A tyrosine stands out as the only loop residue in an otherwise helical site on S-adenosylmethionine decarboxylase from Candidatus Saccharibacteria, the target of this nanobody (VHH). The sequence shown may be just one domain of the enzyme. All structures and binding effects are computed, not measured.

Target: MQMEQVQALIFTIRQADTTRLDDLAYAEKTVHTLAELAGLHALESVSHQFSPQGVSVSLLLAESHATIHTWPESRGAYLSIATCRPLSEDTIETLRQAIADAFYTNTITIESAIL

Starting nanobody: QVQLQESGGGLVQAGGSLRLSCAASGRTDLIDAMGWFRQAPGKEREFVAAISVDGGSTKYVDSVKGRFTISRDNSKNTVYLEMNSLKPEDTAVYYCGATFVGFDVSNRTDRIHYWGQGTQVTVSS

The predicted pose of the binder on its target:
Amino acid sequence: MQMEQVQALIFTIRQADTTRLDDLAYAEKTVHTLAELAGLHALESVSHQFSPQGVSVSLLLAESHATIHTWPESRGAYLSIATCRPLSEDTIETLRQAIADAFYTNTITIESAIL
Amino acid sequence: QVQLQESGGGLVQAGGSLRLSCAASGRTDLIDAMGWFRQAPGKEREFVAAISVDGGSTKYVDSVKGRFTISRDNSKNTVYLEMNSLKPEDTAVYYCGATFVGFDVSNRTDRIHYWGQGTQVTVSS
Repeated sequence: MQMEQVQALIFTIRQADTTRLDDLAYAEKTVHTLAELAGLHALESVSHQFSPQGVSVSLLLAESHATIHTWPESRGAYLSIATCRPLSEDTIETLRQAIADAFYTNTITIESAIL
Repeated sequence: QVQLQESGGGLVQAGGSLRLSCAASGRTDLIDAMGWFRQAPGKEREFVAAISVDGGSTKYVDSVKGRFTISRDNSKNTVYLEMNSLKPEDTAVYYCGATFVGFDVSNRTDRIHYWGQGTQVTVSS
């Protein structure tokens, strides 16, 4: 694997369902789902439920990571995925649709960089 | 990855019955719903029935209600489609599908993440 092929993706999620954004088990399942759909191998996760609301999940992948941080009070979240090999546009769209279905929103902005 | 293997298809007379099975393997822990779809020659793949992973919810296309029953085994890795009172218009390739993103969208082909290879059901008059 060459470092010049590292891809960083950030999904900015807005107008999302607040109950789902504040559900730790659901957020953890969602990050695992996205890793699987992206063909990435998950190793371990750490997660935290904040008071009064909001969750963070960090998923360690074989050579990368994926995270979600939610702000139910703003109906938003940031979801980031780093990969050792750039994902195809079709895969990225699959991820966007899965996020949209998981959080009941179509308001998702994607930022991508190849390093 | 999830692998799905259908079985139980075949040739049957109108009014007859068949039971289809779909065995799932791989990341079955992420599956939220499984279902059956069918595709007749020259037509688009259409929804038939779906069941949530916990077995608590089912849905059916109107044309099969009362004749078909979707169920799952205790392992939650195998789903079945009991097809009774079969009609020639039920003739199709039946596909098992699995989705990670919830039962609510399990009737949409574009929300199915993994498909089986299909099993032929032929209903003769």

Numbering is sequential along each chain, not by an antibody scheme. Besides that tyrosine, Y104, the target's site comprises Y26, K29, H32, T33, E36, L37, Q97, A98, D101 and A102. Substitutions are always in the nanobody. Each candidate is made from and compared with the baseline, the best design so far.

## Candidate 1

L30H/H113F is predicted to impair binding severely. In the baseline, CDR1 residue L30 lies against target H32 and E36, with a backbone hydrogen bond to target K29, while H113 in CDR3 touches target L37. The candidate has no reliable pose, so neither substitution can be singled out.

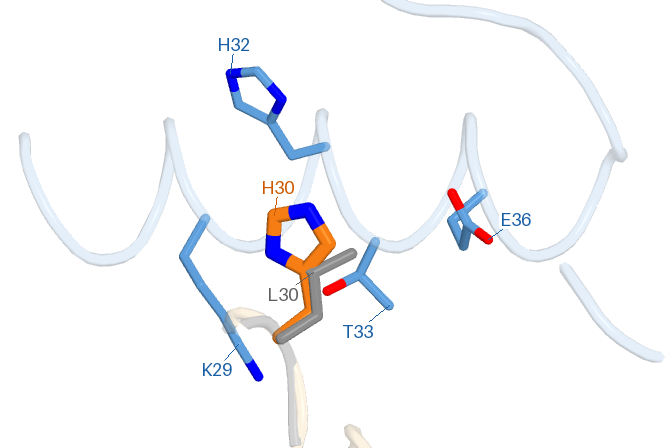
L30H overlaid on the baseline pose near target K29, H32, T33 and E36, with the old side chain gray, the new one orange and target residues blue. Dashes in these pictures mark polar contacts in a single prediction; the text counts only contacts that most of the models share.

## Candidate 2

With R111K, predicted affinity is lower. Lysine keeps this CDR3 position's salt bridge to target D101 but loses arginine's packing against target Q97 and D101. Elsewhere, nanobody Y114 gains a hydrogen bond, while R27 loses a salt bridge and D104 a hydrogen bond. Charge alone seems insufficient, and the broad guanidinium group probably contributes too.

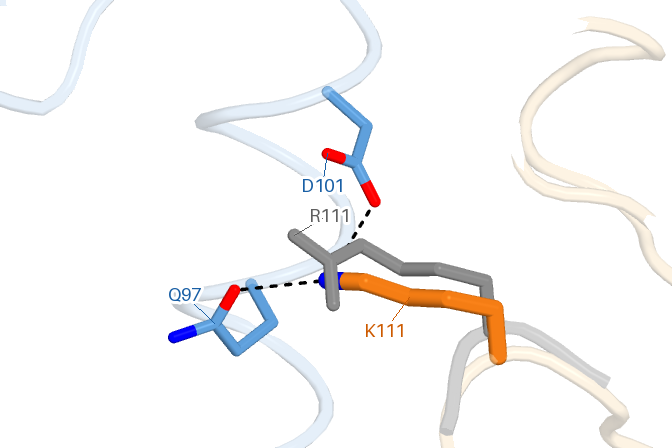
R111K beside target Q97 and D101.

## Candidate 3

V101P/Y114W, both in CDR3, is predicted to weaken binding. Nanobody V101 rests on target A98 and D101, whereas Y114 only grazes target E36. Proline may distort the loop, but the modelled pose is too uncertain to show this.

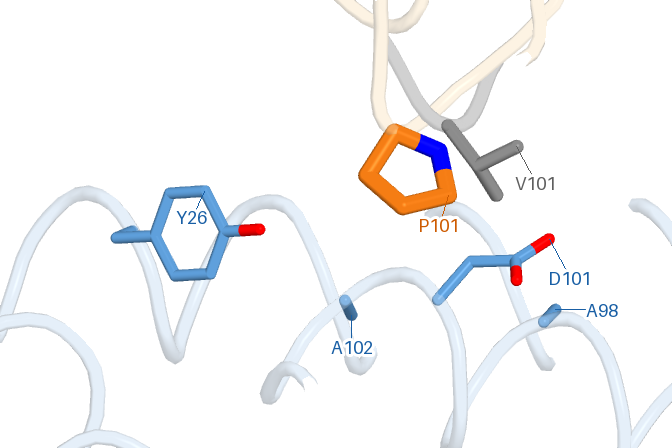
V101P near target Y26, A98, D101 and A102.

## Candidate 4

H113E/Y114H is predicted to bind far worse, and no dependable pose emerges. Glutamate replaces the ring that contacts target L37, putting a negative charge near both that hydrophobic residue and acidic target E36. This is plausibly unfavorable, although Y114H may share responsibility.

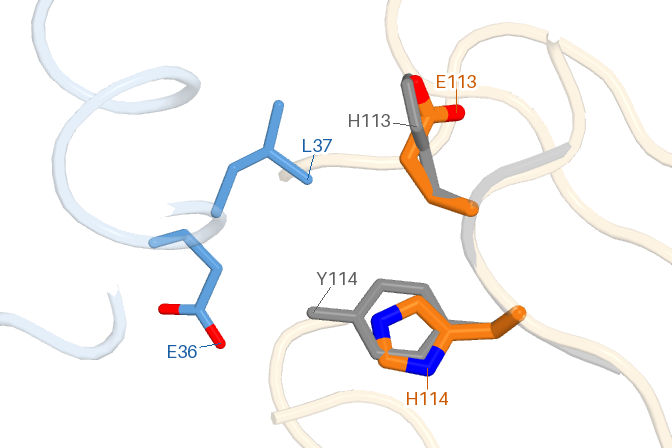
H113E/Y114H overlaid on the baseline pose beside target E36 and L37.

## Candidate 5

Predicted affinity falls sharply with L30I/Y114P. Isoleucine branches closer to the backbone than leucine and may fit poorly against target H32 and E36, while proline constrains the end of CDR3. With the pose uncertain, both explanations remain conjecture.

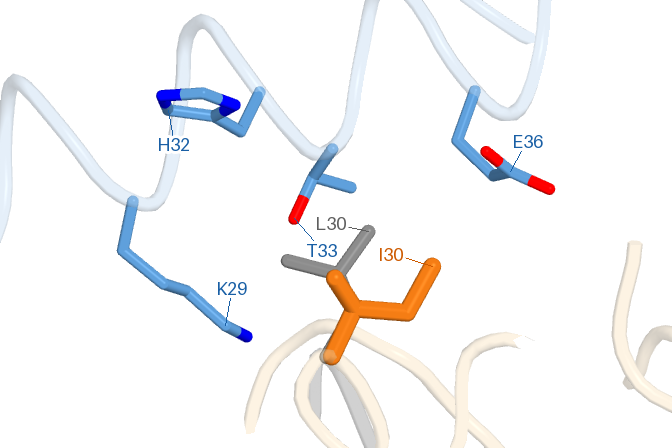
L30I overlaid on the baseline pose near target K29, H32, T33 and E36.

## Candidate 6

V53W/T99L is predicted to improve binding and becomes the baseline. Neither position, in CDR2 and CDR3 respectively, touches the target consistently before or after. Nanobody V101 adds a contact with target A102, suggesting an indirect effect on loop shape that cannot be assigned to either substitution.

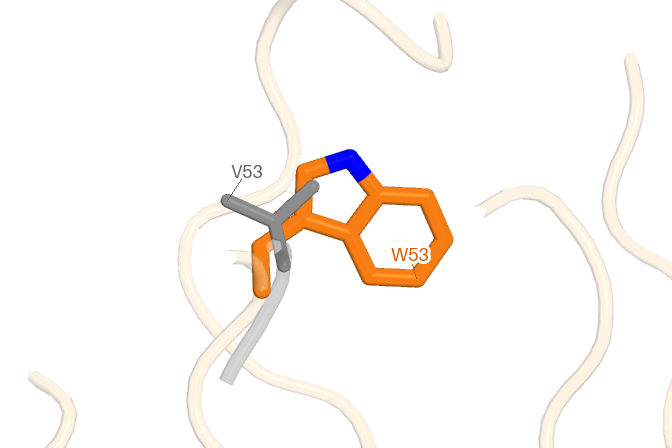
V53W, with no target residue close enough to draw.

## Candidate 7

R111N/Y114M is predicted to weaken binding greatly. Asparagine is short and neutral, so it cannot reproduce arginine's salt bridge to target D101, whereas Y114 has only glancing contact with target E36 and L37 to lose. The candidate cannot be placed reliably on the target.

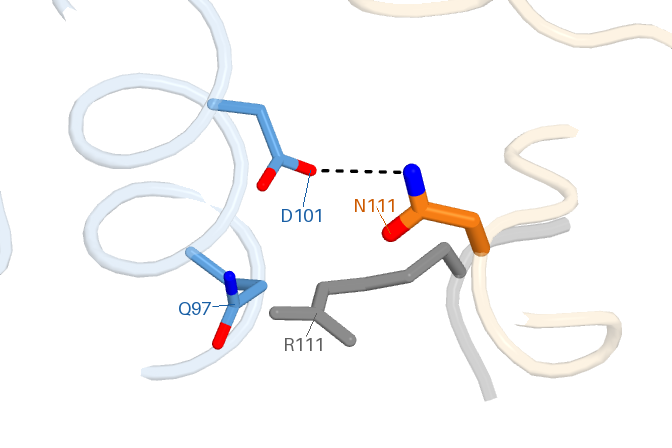
R111N beside target Q97 and D101.

## Candidate 8

R111N alone is also predicted to bind far worse, again without a trustworthy pose. Removing the arginine, with its salt bridge to target D101 and its packing on Q97 and D101, is therefore enough for a large loss without Y114M.

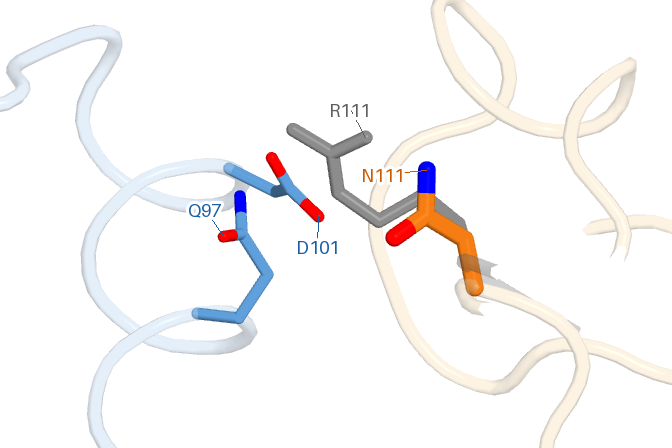
The single substitution R111N near target Q97 and D101.

## Candidate 9

For R27N/L30W, both in CDR1, predicted affinity is much lower. N27 still touches target E36 but trades a salt bridge for a hydrogen bond. W30 keeps the backbone bond to target K29 and packs against K29 and H32, no longer E36. Nanobody Y114 gains a hydrogen bond to E36, which apparently does not compensate for the diminished CDR1 contact there.

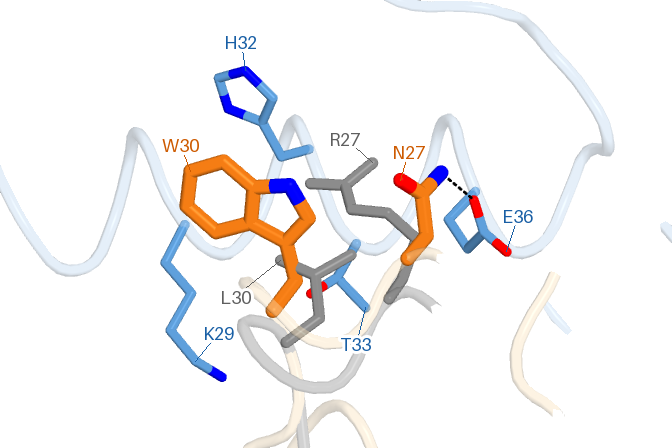
R27N/L30W near target K29, H32, T33 and E36.

## Candidate 10

G102P is predicted to strengthen binding and is carried forward. Glycine at this CDR3 position makes no lasting contact, whereas the proline ring sits against target D101, A102 and Y104 and probably stiffens the loop as well. Nanobody L30 gains packing on target K29, D104 gains packing on target Y104, and Y114 hydrogen-bonds to target E36. In exchange, nanobody F100 leaves target L37 and V101 leaves target A102.

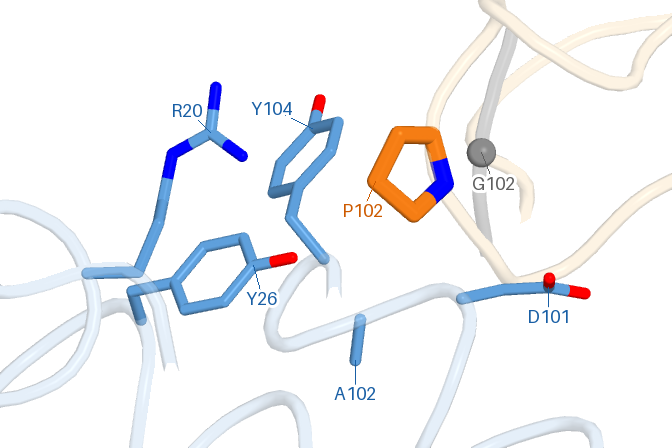
G102P near target R20, Y26, D101, A102 and Y104.

## Candidate 11

A33T is predicted to impair binding greatly, although neither side chain at this CDR1 position steadily touches the target. Nanobody F100 regains target L37, but L30 and D104 lose their new packing. The larger, branched threonine may displace neighboring loops; the contacts do not explain so large an effect.

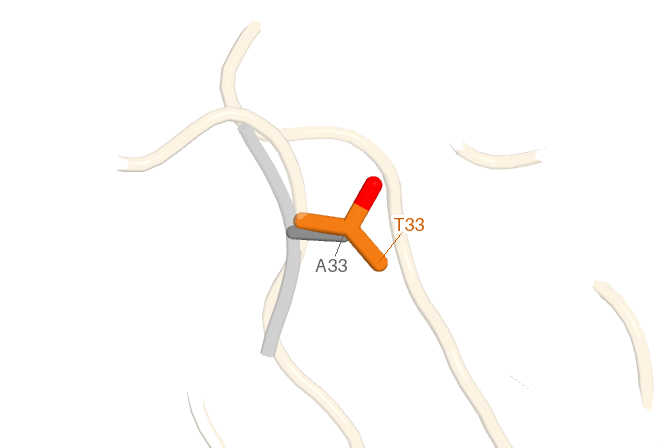
A33T, with no target residue within drawing range.

## Candidate 12

With P102Y, predicted affinity drops steeply. The tyrosine stays against target Y104 and hydrogen-bonds to it, but gives up target D101 and A102. Nanobody L30 loses its hold on target K29 and D104 loses its hydrogen bond, although F100 regains target L37. Proline's compact, rigid ring seems to suit this spot better than a large aromatic group.

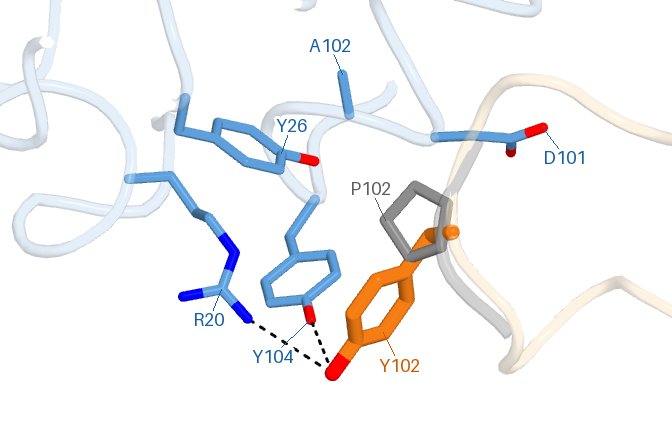
P102Y near target R20, Y26, D101, A102 and Y104.

## Candidate 13

T109L/I112V leaves predicted binding essentially unchanged and is not retained. Neither CDR3 position makes steady target contact in either design. Nanobody F100 picks up target L37 while Y114 loses its hydrogen bond to target E36, changes that may offset each other.

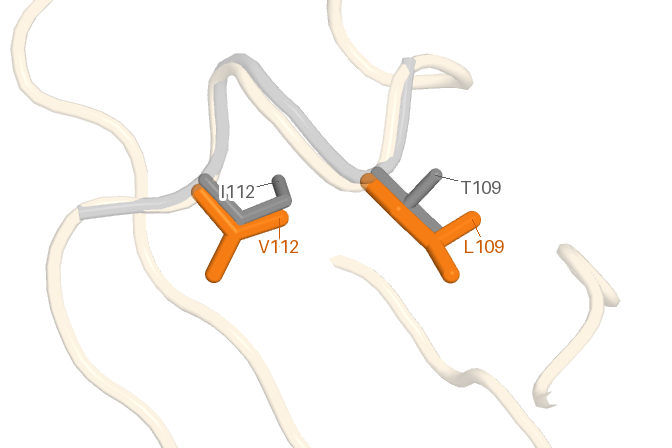
T109L/I112V, with no target residue near enough to show.

## Candidate 14

R111N, now on the P102 baseline, is predicted to bind much worse. Here arginine hydrogen-bonds to target Q97 in addition to its packing and its salt bridge with target D101. Asparagine scarcely reaches either residue, and nanobody D104 loses its hydrogen bond to target Y104, supporting a need for both length and charge at position 111.

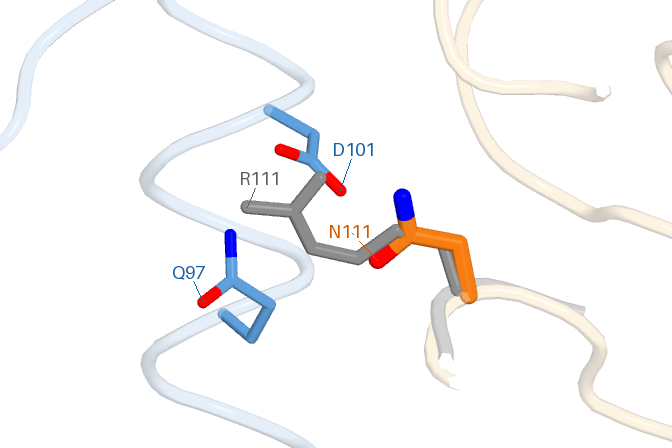
R111N on the P102 baseline, beside target Q97 and D101.

## Candidate 15

A33T/F100L is predicted to weaken binding. In CDR3, L100 keeps phenylalanine's backbone bond to target K29 and its contact with target T33, but not with E36. Nanobody D32 loses its salt bridge to K29, and L30 and P102 each lose some packing. Since A33T is unfavorable alone, this result need not count against leucine.

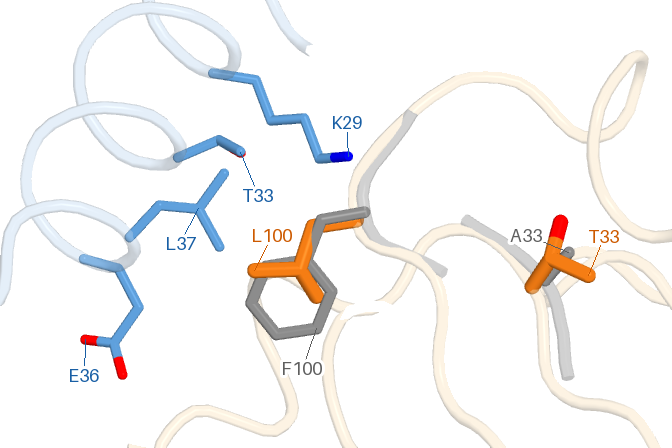
A33T/F100L with target K29, T33, E36 and L37.

## Candidate 16

Predicted affinity is far lower for F100I/D104Y. Isoleucine changes the shape presented to target T33 and E36, and tyrosine replaces the CDR3 aspartate that hydrogen-bonds to target Y104. Either could be responsible, and no credible pose is available to distinguish them.

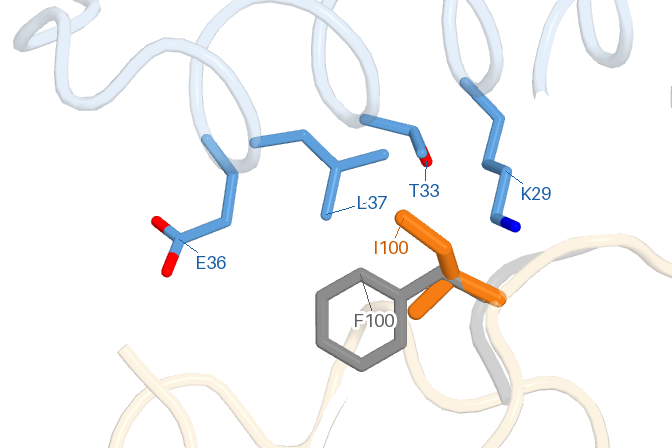
F100I overlaid on the baseline pose near target K29, T33, E36 and L37.

## Candidate 17

D104L/Y114R is predicted to impair binding severely. Leucine's side chain cannot hydrogen-bond to target Y104, and arginine displaces the tyrosine bonded to target E36. Arginine could in principle pair with that glutamate, but the pose is too uncertain to tell.

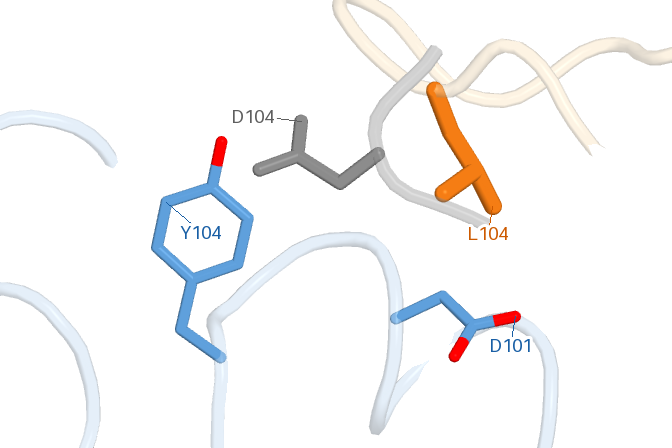
D104L beside target D101 and Y104.

## Candidate 18

F100L/I112V is predicted to bind better and becomes the baseline. L100 keeps the backbone bond to target K29 and the contact with target T33, and exchanges E36 for L37, a natural partner for an aliphatic side chain. V112 has no steady target contact, and nanobody R27 stops packing against E36. Leucine is the likelier contributor, given candidate 13, but neither substitution is tested alone.

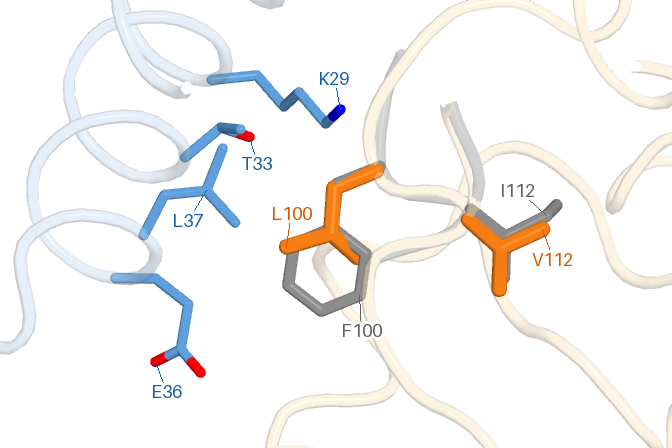
F100L/I112V with target K29, T33, E36 and L37.

## Candidate 19

L30I/L100F is predicted to weaken binding greatly. The restored F100 contacts target T33, E36 and L37 and keeps its backbone bond. I30, however, touches only E36, losing the backbone bond to target K29 and the packing on K29 and H32. This points toward position 30, although the reversion may also contribute.

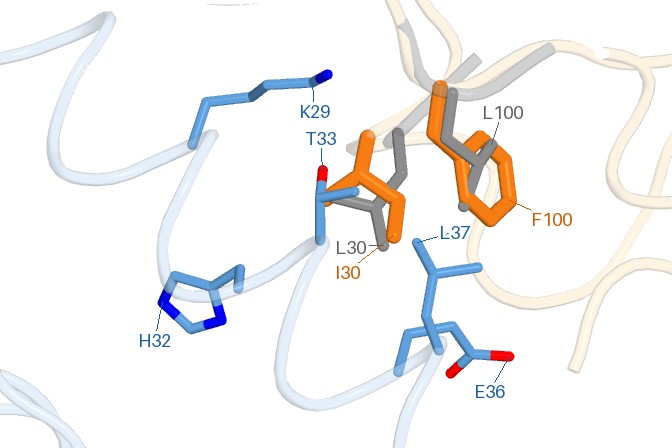
L30I/L100F near target K29, H32, T33, E36 and L37.

## What the predictions favor

The best design is candidate 18, which carries V53W/T99L/F100L/G102P/I112V. It has a confidently modelled interface and is predicted to bind far better than the starting nanobody.

Final nanobody: QVQLQESGGGLVQAGGSLRLSCAASGRTDLIDAMGWFRQAPGKEREFVAAISWDGGSTKYVDSVKGRFTISRDNSKNTVYLEMNSLKPEDTAVYYCGALLVPFDVSNRTDRVHYWGQGTQVTVSS

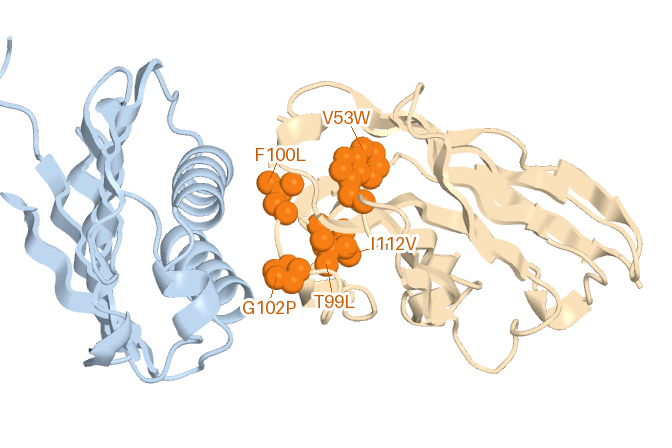
The final complex, with the target pale blue, the nanobody pale orange and side chains that differ from the start as orange spheres.

Along the target's K29 to L37 stretch, the predictions favor leucines at nanobody positions 30 and 100, each combining nonpolar packing with a backbone hydrogen bond to K29. Nanobody D32 supplies a negative charge for that lysine, H113 covers target L37, and Y114 and the backbone of framework residue Q1 hydrogen-bond to target E36.

Along the target's Q97 to Y104 stretch, they favor a long, positively charged arginine at nanobody position 111 and a compact proline at 102. Nanobody V101 and V105 add small nonpolar contacts, and D104 provides a polar partner for the target's tyrosine. Away from the target, the W53/L99 pair is also favored.

Single substitutions argue against lysine or asparagine at nanobody position 111, tyrosine at 102 and threonine at 33. Every replacement of L30, V101, D104, H113 or Y114 is also predicted to lower affinity, but each comes paired with another substitution, so the case for preserving those residues is less certain.